# Mutational analysis of a nanobody directed at a GPW/gp25 family protein

The target was a GPW/gp25 family protein from Alteromonadales.

Target sequence: MWQGMNKSTGRKITDAEHISQSVTDIITTPIGSRVMRRNYGSYVPRLLDYPQNNATRMRLIAATVMALTDFEPRIRVRKVEIYADKGGKMLMTINADRADSGEMLTLENIRMTTA

Starting nanobody, numbered sequentially: QVQLVESGGGVVQPGRSLRLSCAASGFTDDNFLEGWYRQAPGKQRELVAYIYNLDGATRYADSVKGRFTISRDNSKNTMYLQMNSLKPEDTAVYYCARIELGNEIDWYWGQGTQVTVSS

Co-folded model of the target and the binder:
Amino acid sequence: MWQGMNKSTGRKITDAEHISQSVTDIITTPIGSRVMRRNYGSYVPRLLDYPQNNATRMRLIAATVMALTDFEPRIRVRKVEIYADKGGKMLMTINADRADSGEMLTLENIRMTTA
Amino acid sequence: QVQLVESGGGVVQPGRSLRLSCAASGFTDDNFLEGWYRQAPGKQRELVAYIYNLDGATRYADSVKGRFTISRDNSKNTMYLQMNSLKPEDTAVYYCARIELGNEIDWYWGQGTQVTVSS
């Protein structure tokens, strides 16, 4: 058990890891897939079935901001970058600010699907 | 250059209705969310409702579902919140917010309008 993690420095590192895990879970969970939380998640996984053009990119950004606004209030999203890796898998990088302190966070290489 | 202006707040008795307006000016992009947040004294600002401009999708906080309705008039660039069956716990300063979803995600806030529900 990391008892020093509750100090200021350790707390920020733990908070960032927790936020990153939460953001990934929110984005990759299809809305309606959780029995106890039917609203939880995002439309991002469904949008990946659409042709990947500028209109779909705009909707992916909106779906991300909507889901995080609903379920991750510890951050405010500043930028969403959507790209494909060498193997064609769709990835997302999110630049955000901590809502409580204004400190910047970068959440890199989020896979938009669980598969 | 950009501006959000709320109006329509006031003092009303429980069970009555109010309609809030948020007039937007100076904005040029059509890919945005607009919504209402509220803050009661001593509490954190909380989301009430929002609407996504491009497809009209809406979302409501559980505490206002069935009583509040968000809408937009795109010709006037104005968002509305119809608040029916008001309760004392709806008392707060209500803020409109606009979230522009461009290359950067930009948050804009109005100055707030007071809603007071008291018997």
């Amino acid at each position: 058990m990391w008892q020093g993690m509750n100090k200021s420095t350790g707390r920020k590192i733990t908070d960032a890891e927790h936020i990153s895990q939460s953001v990934t879970d929110i984005i990759t969970t299809p809305i309606g897939s959780r029995v106890m939380r039917r609203n939880y998640g995002s439309y991002v996984p469904r949008l990946l079935d659409y042709p990947q053009n500028n209109a779909t990119r705009m909707r992916l950004i909106a779906a991300t901001v909507m889901a995080l606004t609903d379920f991750e209030p510890r951050i405010r999203v500043r930028k969403v970058e959507i790209y494909a890796d060498k193997g064609g898998k769709m990835l997302m990088t999110i630049n955000a600010d901590r809502a409580d302190s204004g400190e910047m966070l970068t959440l890199e290489n989020i896979r938009m699907t669980t598969a | 250059q950009v501006q959000l202006v709320e109006s329509g707040g006031g003092v009303v008795q429980p069970g009555r209705s109010l309609r809030l307006s948020c007039a937007a000016s100076g904005f040029t992009d059509d890919n945005f969310l607009e919504g209402w947040y509220r803050q009661a004294p001593g509490k954190q600002r909380e989301l009430v409702a929002y609407i996504y401009n491009l497809d009209g999708a809406t979302r409501y906080a559980d505490s206002v579902k069935g009583r509040f309705t968000i809408s937009r008039d795109n010709s006037k660039n104005t968002m509305y919140l119809q608040m029916n069956s008001l309760k004392p716990e709806d008392t707060a300063v209500y803020y409109c917010a606009r979230i522009e979803l461009g290359n950067e995600i930009d948050w804009y806030w109005g100055q707030g309008t007071q809603v007071t529900v008291s018997s």

All structures and effects on binding described here came from a structure prediction model, not from laboratory measurement.

## 1. Asn103Met

Asn103Met, in the binder's CDR3, left predicted affinity about the same. The asparagine had only grazed target Arg57 and Lys79, and the methionine merely brushed Lys79. The more hydrophobic side chain apparently found little to pack against, and the starting design remained the template.

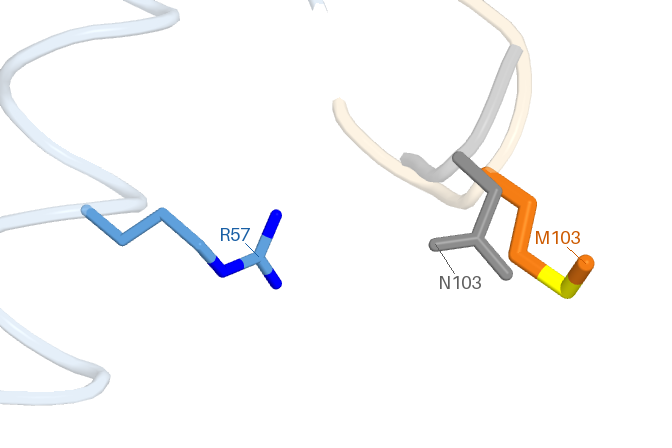
Asn103Met beside target Arg57, with the old side chain in gray, the new one in orange and the target in blue. The close-ups each come from a single predicted structure, whose polar contacts are dashed; the text goes by what most predictions agree on, which may be fewer bonds.

## 2. Tyr52Val

The CDR2 mutation Tyr52Val came out level with the template in the prediction and was not kept. Tyrosine had rested against Ala62 in the target helix, which the shorter valine scarcely reached. The pose shifted: binder Leu33 moved from target Val65 to Ala62, binder Tyr37 and Leu47 met target Met66, and binder Tyr50 left target Asp70. These gains and losses may have cancelled.

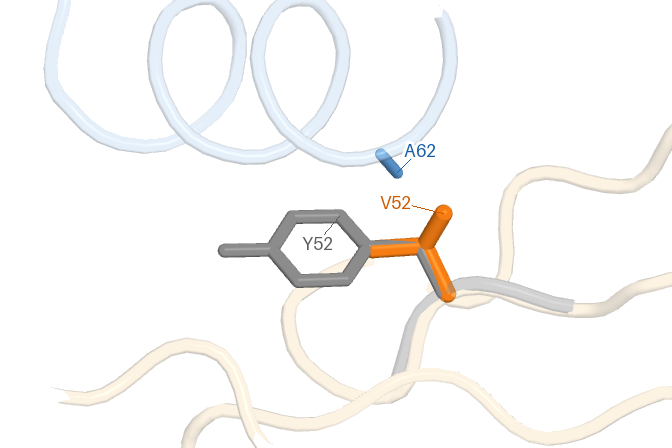
Tyr52Val and target Ala62, with the old binder superimposed on the new pose.

## 3. Tyr50Phe/Arg59Gly/Ile105Gln

Tyr50Phe/Arg59Gly/Ile105Gln was predicted to impair binding severely, and the variant could not be placed reliably. In the template, CDR2 residues Tyr50 and Arg59 held target Asp70 through a hydrogen bond and a salt bridge, respectively. Ile105 in CDR3 lay against target Val65, Val77 and Arg78. Polar and hydrophobic interactions were disturbed together, so no single mutation could be blamed.

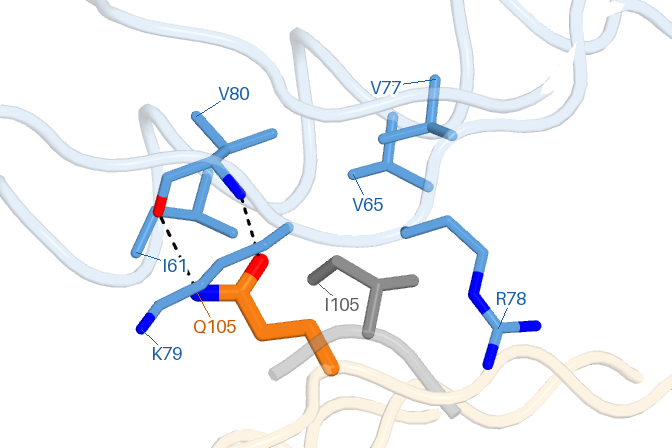
Ile105Gln among target Ile61, Val65 and Val77 to Val80.

## 4. Asn31Arg/Leu54Phe/Glu104Gln

With one mutation in each CDR, Asn31Arg/Leu54Phe/Glu104Gln performed much like the template in silico. Binder Arg31 preserved the contact with target Met58, while Phe54 settled against target Ala55 and Met58, and Gln104 against target Arg78, both replacing glancing contacts. However, the pose shifted, separating binder Tyr50 from target Asp70 and binder Leu33 from target Val65. The added packing brought no net benefit, and the template stood.

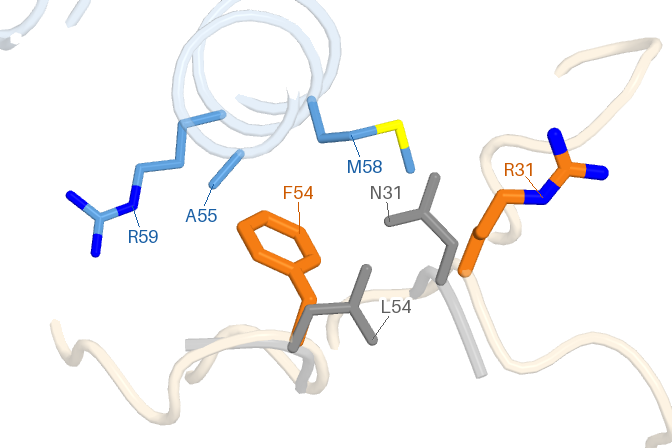
Leu54Phe and Asn31Arg near target Ala55, Met58 and Arg59, with the old binder superimposed on the new pose.

## 5. Arg59Tyr

By the model, the CDR2 variant Arg59Tyr was about as likely to bind as the template, which was retained. It exchanged the salt bridge to target Asp70 for packing against target Tyr43 and Met66, and binder Tyr50 also let go of Asp70. The bonds to this carboxylate thus seemed replaceable, at least when aromatic packing took their place.

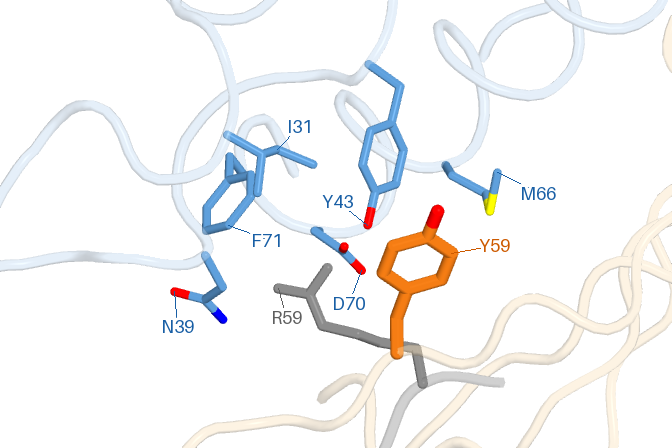
Arg59Tyr with target residues including Tyr43, Met66 and Asp70.

## 6. Leu33Pro/Tyr50Val/Arg59Pro

Predicted affinity decreased with Leu33Pro/Tyr50Val/Arg59Pro. In a shifted pose, Pro33 in CDR1 contacted target Ala62 and Met66, where leucine had covered Val65 and Met66. Binder Val50 hardly reached Met66, Pro59 lay against target Ile31, and neither retained a bond to target Asp70. CDR3 also lost some hydrophobic packing. The prolines may have strained the backbone, but their effects were not isolated.

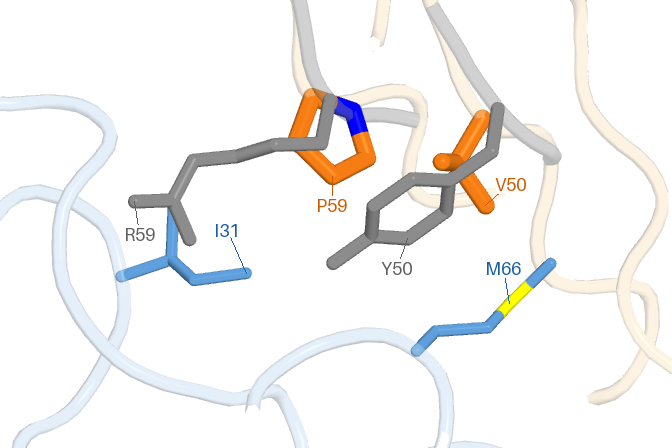
Arg59Pro and Tyr50Val near target Ile31 and Met66, with the old binder superimposed on the new pose.

## 7. Ala57Asp/Ile99Val/Gly102Tyr

Ala57Asp/Ile99Val/Gly102Tyr came out ahead in the prediction and became the template. Asp57 in CDR2 leaned on target Met66, whereas alanine had made no stable contact. In CDR3, position 99 still skimmed target Val65, and Tyr102 gave up the glycine's faint contact with target Ile61. Binder Leu33 lost its packing against Val65. These changes did not readily explain the gain or assign it to one mutation.

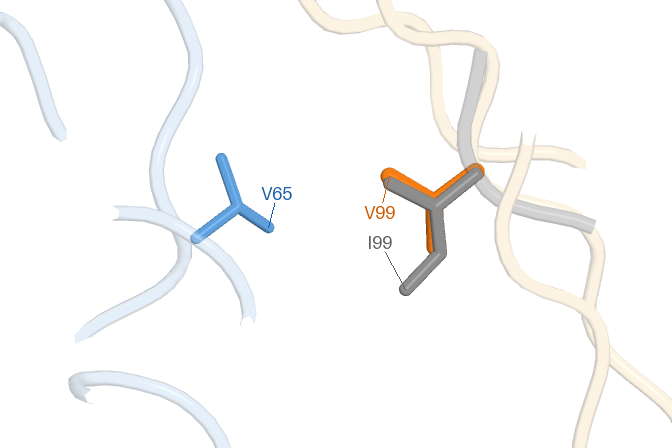
Ile99Val beside target Val65.

## 8. Asp29Tyr

Asp29Tyr, in CDR1, was predicted to improve binding and was carried forward. The aspartate had no persistent partner, while the tyrosine lightly touched target Met58. Elsewhere, binder Ile105 gained contact with target Val80. An aromatic ring may suit the neighbourhood of a methionine better than a carboxylate does, although so light a contact was weak evidence.

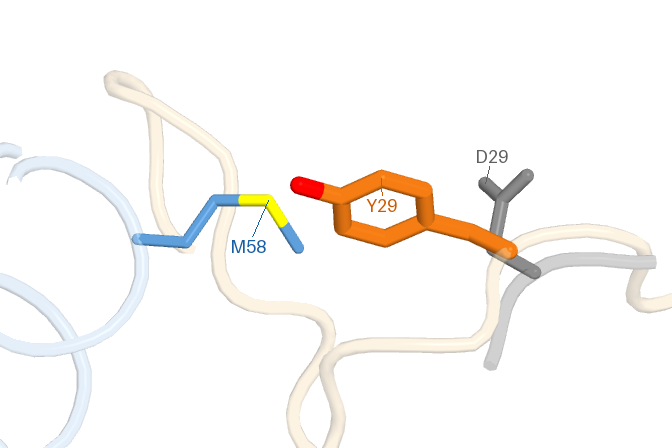
Asp29Tyr beside target Met58.

## 9. Tyr50Lys

Tyr50Lys underperformed the template in silico by a wide margin. The CDR2 tyrosine had packed against target Met66, Thr69 and Asp70, with hydrogen bonds to Asp70 and the Met66 backbone. Lysine kept the Met66 interactions, bonded to Thr69 and formed a salt bridge with Asp70, but no longer packed against those two residues. The new polar bonds probably could not repay the loss of the ring and the cost of partly burying a charge.

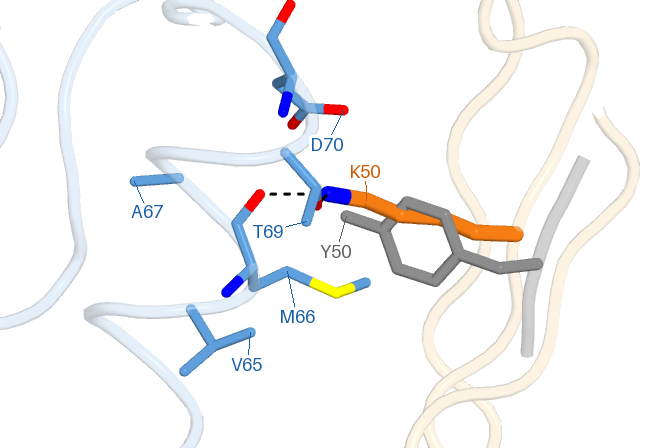
Tyr50Lys with target residues including Met66, Thr69 and Asp70.

## 10. Ile105Asp

Predicted affinity fell sharply with Ile105Asp, and no dependable pose emerged. This CDR3 isoleucine had sat between Val65 of the target helix and the strand from Val77 to Val80, pairing its backbone with that of Arg78. A short, charged side chain was presumably ill suited to this largely hydrophobic site, despite the basic residues nearby.

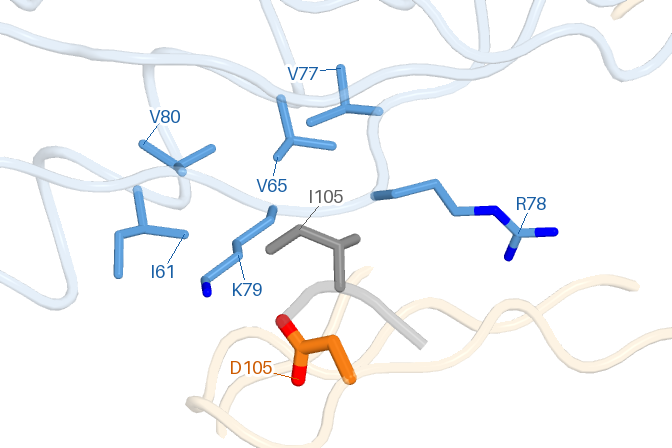
Ile105Asp, overlaid on the earlier pose, among target Ile61, Val65 and Val77 to Val80.

## 11. Asn31Glu/Tyr52Phe/Ile105Asp

The model rated Asn31Glu/Tyr52Phe/Ile105Asp far less likely to bind and found no convincing placement for it. In the template, binder Asn31 contacted target Met58, and binder Tyr52 covered target Ala62 and Met66. Because aspartate at the hydrophobic position 105 had sufficed for a similar result, little could be learned about the other two mutations.

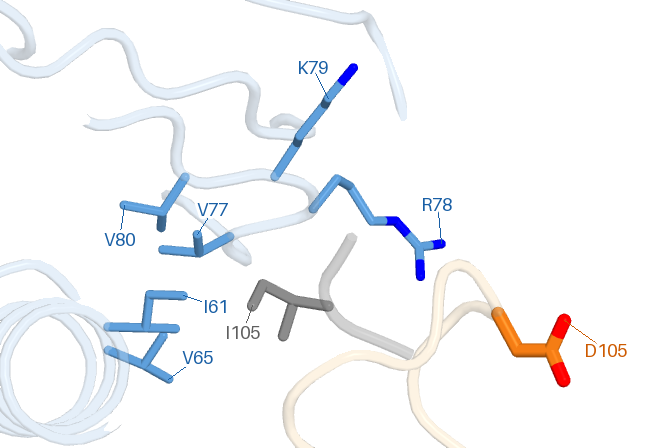
Ile105Asp in the triple variant, overlaid on the earlier pose, with target Ile61, Val65 and Val77 to Val80.

## 12. Asn103Ile

Asn103Ile made no appreciable difference to predicted binding and was not adopted. Both residues formed a main-chain hydrogen bond with target Val80, and isoleucine added packing against target Lys79. Together with the earlier methionine variant, this suggested that side-chain identity mattered little at this CDR3 position.

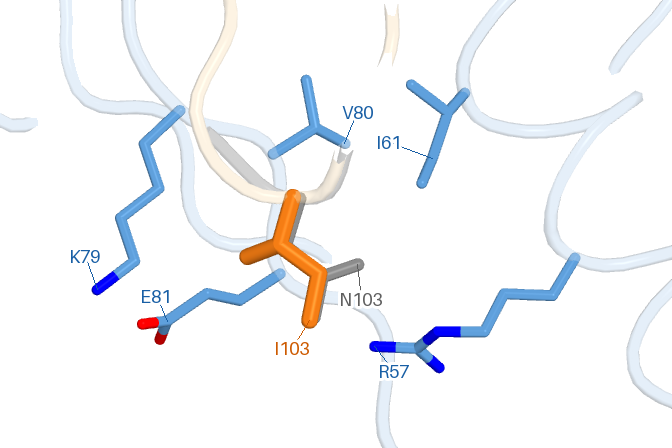
Asn103Ile with target residues including Arg57, Lys79 and Val80.

## 13. Leu33Asn/Leu101Ile/Ile105His

Leu33Asn/Leu101Ile/Ile105His came out far behind in the prediction, with its pose unresolved. Binder Leu33 had contacted target Met66, and Leu101 in CDR3 had covered target Ala62 and Val65. The result matched those of the other polar replacements of Ile105, although either leucine mutation could also have contributed.

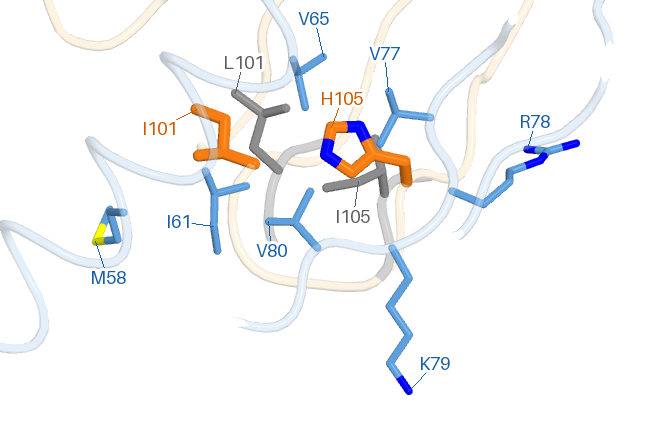
Ile105His and Leu101Ile, overlaid on the earlier pose, with target residues including Ile61, Val65 and Val77.

## 14. Leu33Ile

The CDR1 mutation Leu33Ile was predicted to impair binding greatly. Isoleucine kept the contact with target Met66 and added Val65. Binder Arg59 and Leu101 also gained packing, while Ile105 lost target Val80. The contacts did not account for so large a decline; branching close to the backbone may have fitted poorly here.

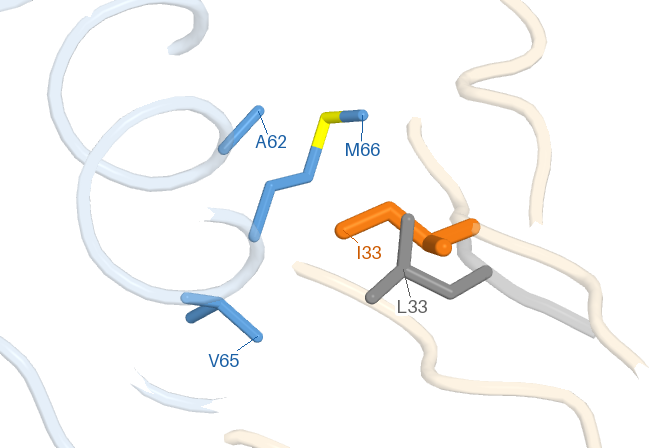
Leu33Ile beside target Ala62, Val65 and Met66.

## 15. Trp107Tyr

Trp107Tyr, in CDR3, outperformed the template in silico and replaced it. Like tryptophan, tyrosine lay against target Arg76 and hydrogen-bonded to the Val77 backbone, but it also packed against Val77. The smaller ring may have fitted the strand edge more closely. Binder Arg59 gained packing with target Asp70, whereas Ile105 lost target Lys79 and Val80, suggesting that those two contacts were dispensable.

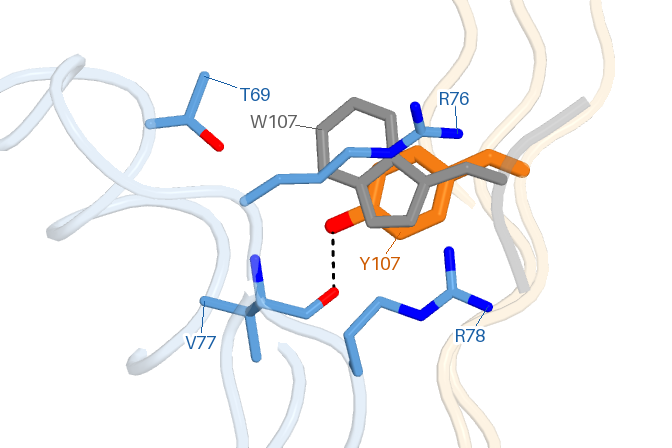
Trp107Tyr with target Thr69, Arg76, Val77 and Arg78.

## 16. Glu104Asp

Predicted affinity was essentially unchanged by Glu104Asp, and the template was kept. The CDR3 glutamate had rested on target Lys79, while the shorter aspartate only brushed Arg78 and Lys79. Binder Tyr50 also lost its packing against target Thr69. As glutamine had been tolerated in an earlier combination, position 104 appeared fairly permissive.

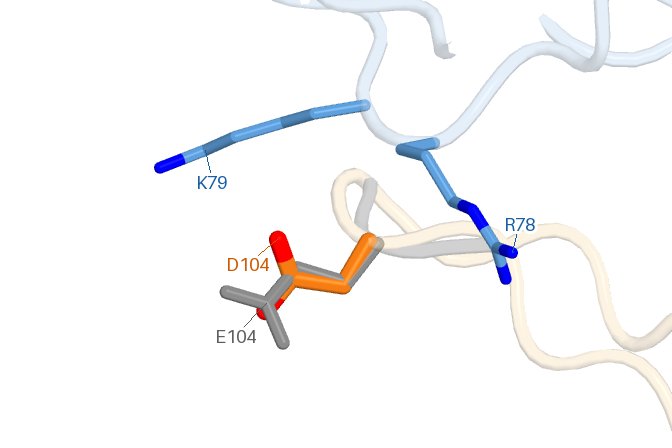
Glu104Asp beside target Arg78 and Lys79.

## The final design and the target's preferences

The best design carried Asp29Tyr/Ala57Asp/Ile99Val/Gly102Tyr/Trp107Tyr. It came out far ahead of the starting nanobody in the prediction, with a confidently modelled interface.

Final sequence: QVQLVESGGGVVQPGRSLRLSCAASGFTYDNFLEGWYRQAPGKQRELVAYIYNLDGDTRYADSVKGRFTISRDNSKNTMYLQMNSLKPEDTAVYYCARVELYNEIDYYWGQGTQVTVSS

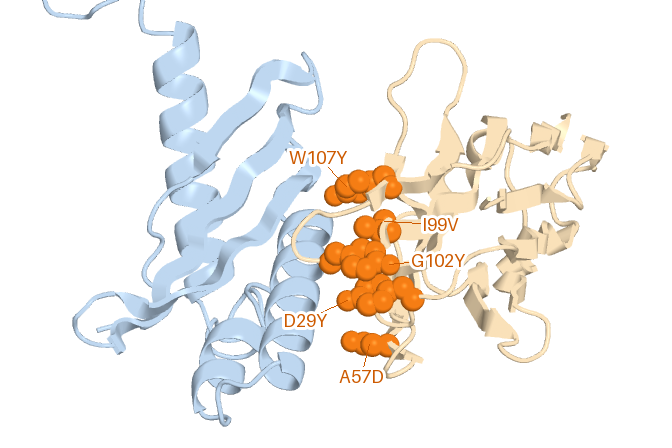
The final complex, with the target in pale blue, the binder in pale orange and side chains that differ from the start as orange spheres.

The predictions favored a binder that covered the target helix from Met58 to Asp70 while running CDR3 along the strand from Arg76 to Val80. Binder residues 103, 105 and 107 hydrogen-bonded to that strand's backbone. Hydrophobic Ile105 bridged helix and strand, and tyrosine was preferred to tryptophan at 107. On the helix, binder Leu33, Tyr52 and Leu101 covered the nonpolar patch of Ala62, Val65 and Met66, while Tyr50 supplied both an aromatic surface and hydrogen bonds. Tyrosine at 29 was also favored, as were Asp57, Val99 and Tyr102 as a group.

Binder positions 52, 59, 103 and 104 tolerated the single substitutions tried, without gain. The predictions argued against polar or charged residues at 105, lysine at 50 and even isoleucine at 33. Overall, they favored preserving well-fitted hydrophobic and aromatic side chains over trading them for charge pairs.